Biochemist: The target is the bacterial protein GrpE: MQNNEPQSPGAAAQGQPEQQPDGSGELERLKARVAELEASNAELRETVLREKAELENQRRRLHRDLEQARRFANEKLLNDLLPVYDGLEMGLQSEGGDAAAVREGLALTLKSLLKVGESNGLVQIDPLGQPLDPERHHAVSMVEAPGQAPGTVVSVLQKGYVLNERLLRPALVAVAKD

The starting minibinder is: PSLDELAERLRFFLVVFWSYIEDLYEAIDGGDGNGRDYRREYRRAVRQFRRFLRDFLRDFRRELRREAA

This is the structural model for those sequences.
């Protein structure tokens, strides 16, 4: 390329007669250039090593934070379940209770479960009266439903569940016929 | 089992348990509820919940020790 003296072996750039000592000026220049490149290479290697160490420290910190968040979530859900367990045990101690007493205990348990769900991102799908949503509902039958628009959910055979927007189980429904 | 697997077991159990409690609640809505023994089924539900908690806590404590080591 260019020129320069390019480069040419022994031509212009280097062919100065006033280079006093034979070729020792050129050798010294080359030695200095090698030393510069070696220092630059060492600097780059040190920078890469430092950056790799910093990245590894970030990964370790993120991993630790994630593990702590997972531990906290499990502990929170366990603590939120203690009232559910307490309610279930209280229902057991109602020996001799009739069907109404058992049903009342179940109602309290369901109320506690709803609260646990709300606190932990678990949402029940109970779509009675809503239009069918194929992403969240599974229609298992079509029935005559006077006064209902076709495709409206007219009964919920099994409720569905969503956790943090992820569908765990669709609701099983019957929908209105044409 | 990892903490993620334990969390999945807990959530899956809750959905199944919640569904069972609802089915039982609605079955006895009309009195004796089709001749079902409500006390026995209620007692079974409590046993299942207690067993799950015991097993979950055992595995959770083991996993916490493994991670602290």

Structural biologist: All structures and effects on binding discussed here are computed, not measured.

Biochemist: What does the binder substitution R11I do?

Structural biologist: R11, in the binder's first helix, rests against target L163. With isoleucine, predicted affinity is higher, and this variant becomes the working design. I11 keeps that contact and adds target L77, so a nonpolar side chain probably suits these leucines better than a charged one.

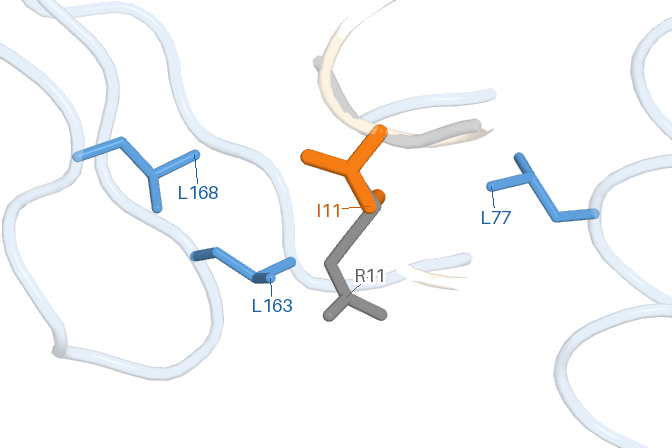
R11I beside target L77, L163 and L168, with the old side chain gray, the new one orange and target residues blue. These views use one predicted model apiece and draw its polar contacts as dashes; a bond that most other predictions lack is treated as absent in the text.

Biochemist: And Y25I, farther along that helix?

Structural biologist: Y25 hydrogen-bonds to target R103 and also touches L106, A107 and L110. The substitution is predicted to weaken binding and is set aside. Isoleucine loses the hydrogen bond and the L110 contact, which may explain the cost in this setting.

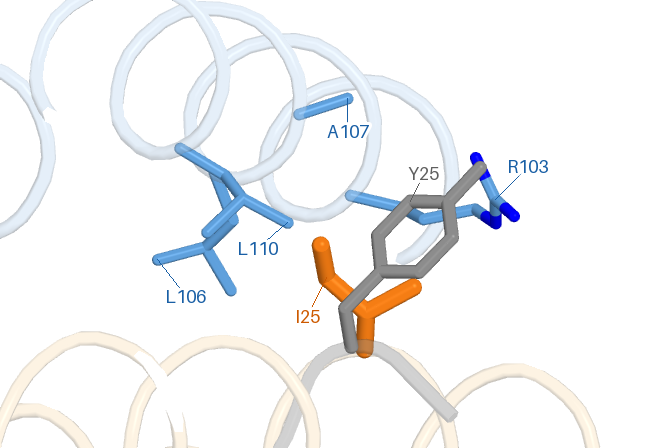
Y25I with target R103, L106, A107 and L110.

Biochemist: What about D29W together with Y38S?

Structural biologist: D29 forms a salt bridge with target R103, while Y38, in the second helix, touches target V102 and hydrogen-bonds to the A99 backbone. This variant is expected to be a much weaker binder and is dropped. It has no reliable modelled placement, so neither substitution can be singled out.

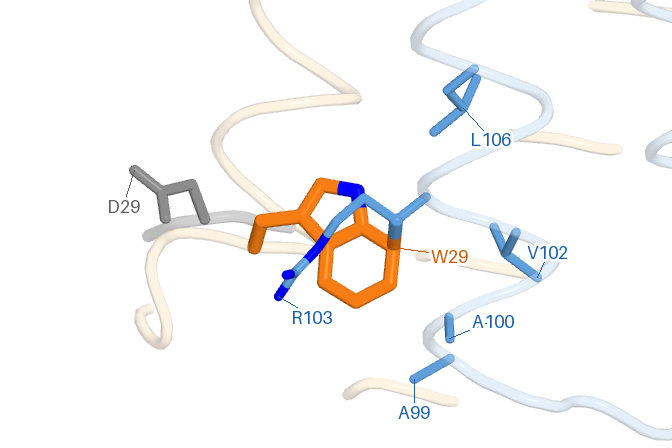
D29W near target A99, V102 and R103.

Biochemist: How does F60L fare?

Structural biologist: F60, late in the second helix, lies against target N74 and E75. Predicted affinity is far lower, so phenylalanine stays. Leucine only grazes target N74 and L78, suggesting that the broad ring is needed to cover this surface.

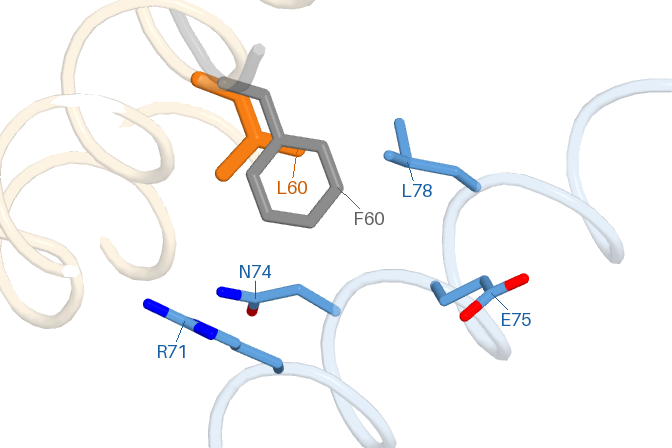
F60L facing target N74, E75 and L78.

Biochemist: What happens with L3F and W18I?

Structural biologist: In the first helix, L3 touches target R70 and R71, and W18 spans target L113, L114, L122, Q124 and Y161. The pair is predicted to strengthen binding and joins R11I in the working design. F3 meets target E67 and R71, retaining a backbone hydrogen bond to N74, while I18 confines itself to target L113 and L114. Either could improve the fit, but their contributions cannot be separated.

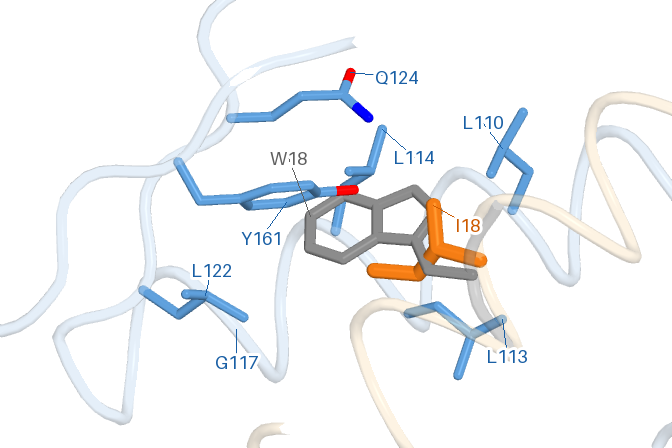
W18I among target L113, L114, L122 and Y161.

Biochemist: Does R43N matter?

Structural biologist: R43, in the second helix, leans on target L92. Predicted affinity is essentially unchanged, and arginine stays. Asparagine touches the same leucine, so the charge seems dispensable.

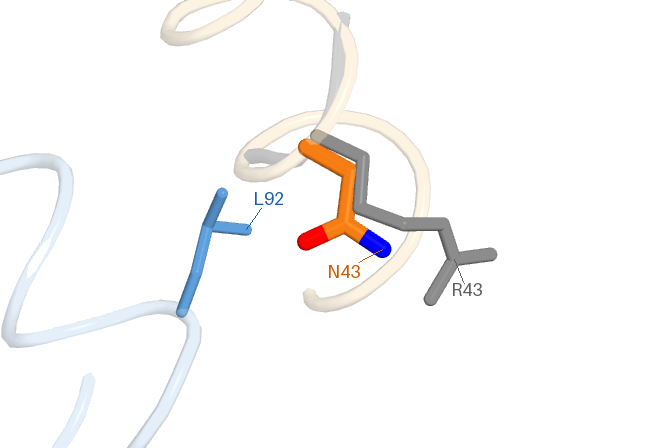
R43N next to target L92.

Biochemist: And L14K?

Structural biologist: L14, midway along the first helix, nestles against target L113 and L122. Lysine is predicted to weaken binding greatly and is not kept. No dependable bound arrangement emerges, plausibly because burying a charge among leucines is costly.

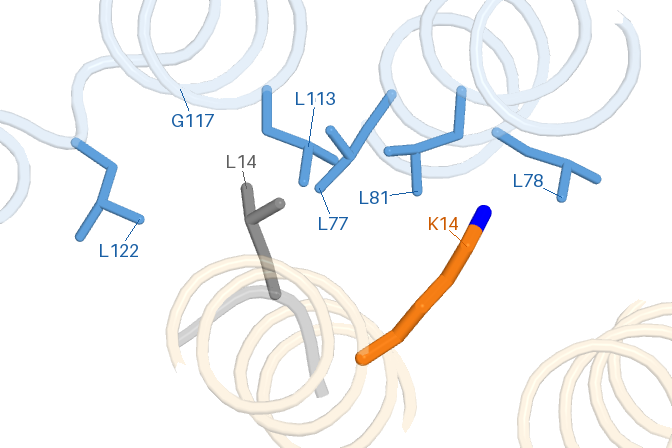
L14K overlaid on the earlier design's pose, near target L77, L81, L113 and L122.

Biochemist: What about D29Y alone?

Structural biologist: D29 pairs with the charge of target R103. The variant is expected to bind about as well, so the working design stands. Tyrosine lies against R103 without a salt bridge, suggesting that the charge pairing is replaceable.

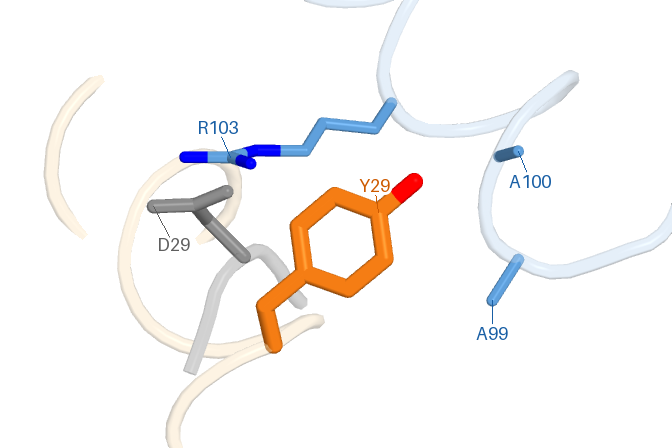
D29Y with target A99, A100 and R103.

Biochemist: How do D4E and V15Q behave together?

Structural biologist: In the first helix, D4 makes a salt bridge to target R70, and V15 contacts target L122 and Y161. Predicted affinity holds level, and neither is adopted. E4 hardly reaches R70, while Q15 keeps valine's partners. New packing of binder E22 against target K159 might offset the lost bridge.

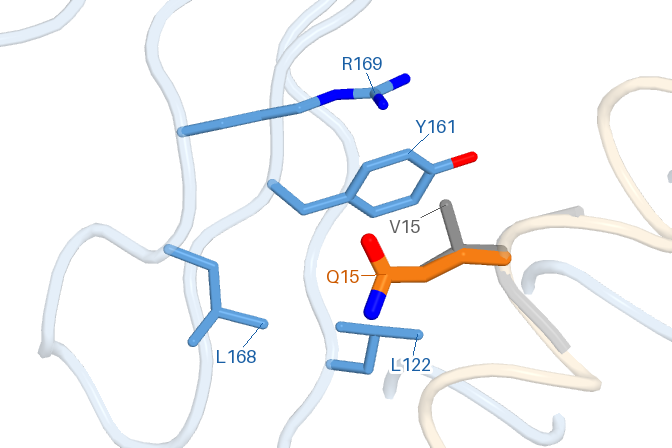
V15Q beside target L122 and Y161.

Biochemist: And L14I with E67R?

Structural biologist: L14 contacts target L113 and L122, while binder E67, near the chain's end, sits close to the like-charged target E67. This is expected to be a far weaker binder and is discarded. R67 gains a salt bridge to that glutamate, but I14 shifts to target L77 and L81. Isoleucine's branching near the backbone may fit poorly, though its effect is not isolated.

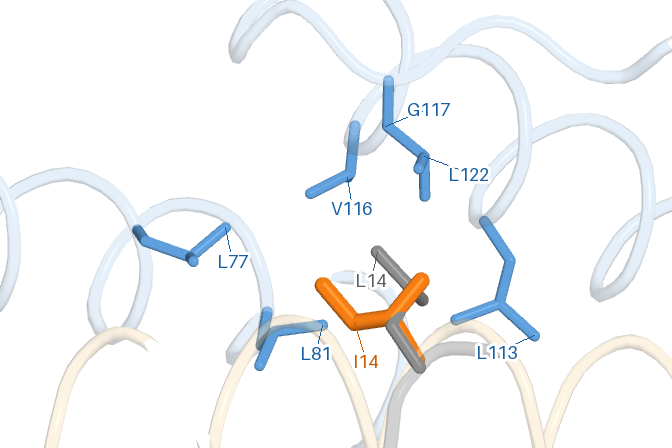
L14I among target L77, L81, L113 and L122.

Biochemist: What does Y25I do when combined with G35V?

Structural biologist: Y25 hydrogen-bonds to target R103 and touches L106 and A107; G35, early in the second helix, has no consistent partner. Predicted affinity is higher, and both substitutions enter the working design. I25 meets target R103, L106 and L110, and V35 reaches target D98. Valine may supply useful contact, given the earlier setback with Y25I alone. However, binder positions 3 and 18 also differ now, so the credit is uncertain.

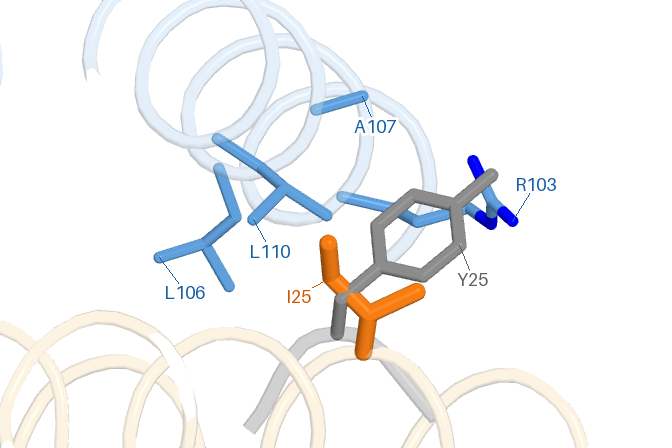
Y25I, paired with G35V, beside target R103, L106, A107 and L110.

Biochemist: What comes of R50N?

Structural biologist: R50, midway along the second helix, hydrogen-bonds to target Y85 and forms a salt bridge with E89. Predicted binding is similar, and arginine remains. Asparagine loses the bridge but still packs and hydrogen-bonds with Y85, which may be enough.

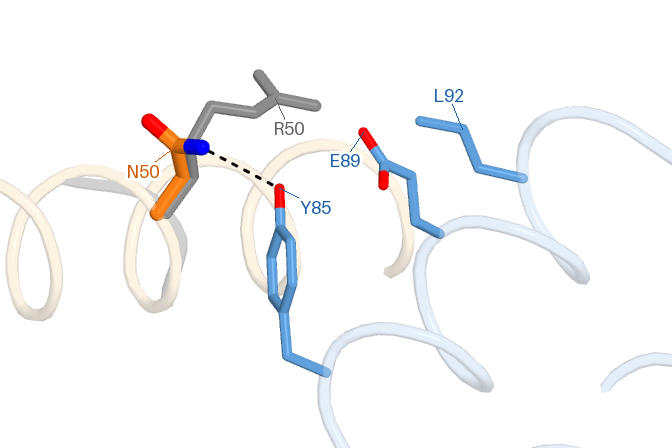
R50N with target Y85, E89 and L92.

Biochemist: And A7G?

Structural biologist: A7, early in the first helix, has a backbone hydrogen bond with target N74. Predicted affinity scarcely moves, so alanine stays. Glycine preserves that bond, which presumably has no need of the methyl group.

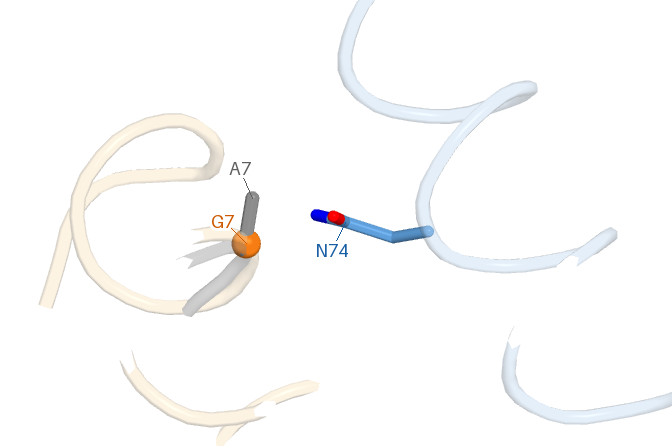
A7G next to target N74.

Biochemist: What about Y42R plus E67A?

Structural biologist: Y42, in the second helix, hydrogen-bonds to the target's L88 backbone and contacts L88, G91, L92 and L106. Binder E67 lies near target E67 and forms a salt bridge with R71. The variant is expected to bind comparably and is not retained. R42 keeps only target L92, and A67 just brushes target E67. Relieved repulsion might balance the lost packing, but the contacts do not settle it.

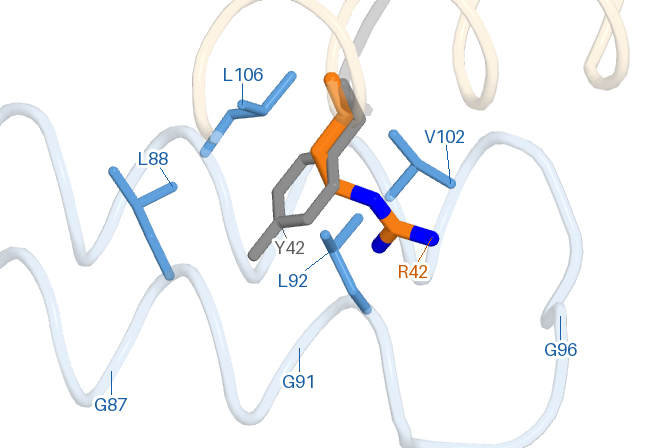
Y42R among target L88, G91, L92 and L106.

Biochemist: How about I18A with L57V?

Structural biologist: I18 touches target L113 and L114, and L57, in the second helix, touches target L78. No clear change in affinity is predicted, and the working design stands. A18 makes only glancing contacts, while V57 still reaches L78. Bulk at binder position 18 appears not to be essential.

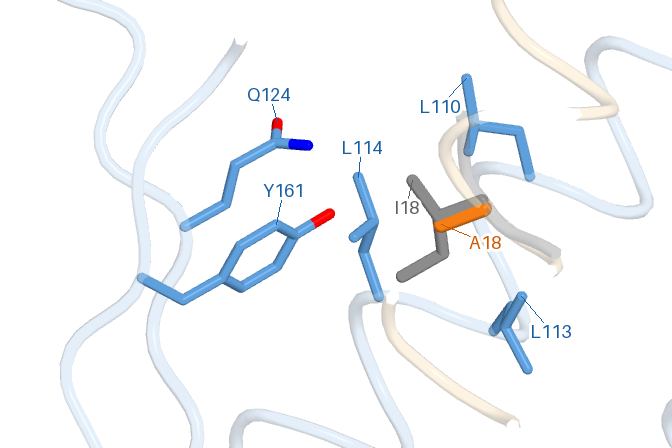
I18A near target L110, L113, L114 and Y161.

Biochemist: And L14R with R43K?

Structural biologist: L14 sits against target L113 and L122, and R43 against target L92. The pair is predicted to weaken binding sharply and is dropped. K43 keeps its partner, whereas R14 moves to target L77 and L81. Position 14 is the likelier cause, since position 43 tolerates asparagine.

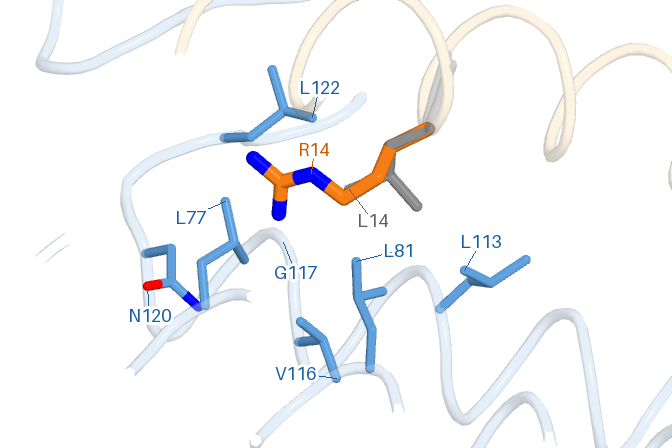
L14R among target L77, L81, L113 and L122.

Biochemist: Which design comes out best overall?

Structural biologist: The working design carrying L3F, R11I, W18I, Y25I and G35V is expected to be a much stronger binder than the start, with a confidently modelled interface. Its sequence is: PSFDELAERLIFFLVVFISYIEDLIEAIDGGDGNVRDYRREYRRAVRQFRRFLRDFLRDFRRELRREAA

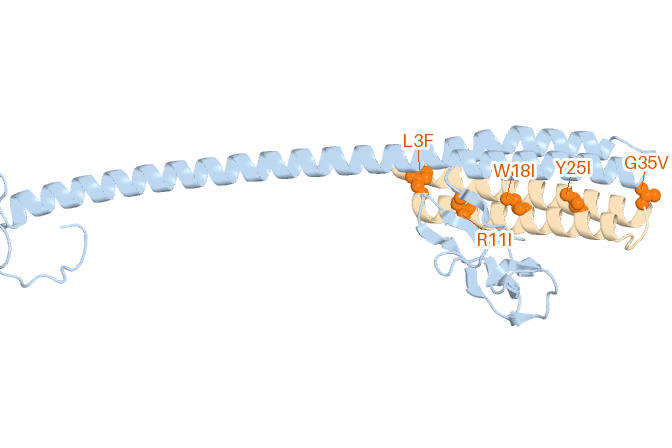
The final complex, with the target pale blue, the binder pale orange and side chains that differ from the start as orange spheres.

Biochemist: So what does GrpE want from a binder?

Structural biologist: The predictions favor nonpolar side chains along its leucine-rich helices. On the binder, that means leucine at 14 against target L113 and L122, and isoleucine at 11 beside target L163, with phenylalanine at 60 covering target N74 and E75. Binder F3 with I18, and I25 with V35, are supported only as pairs. The salt bridges from binder positions 29 and 50 look replaceable, and positions 7 and 43 allow some latitude. The main things to avoid are shrinking F60 to leucine, combining D29W with Y38S, and replacing L14: every variant with a positive charge or even isoleucine there has far lower predicted affinity.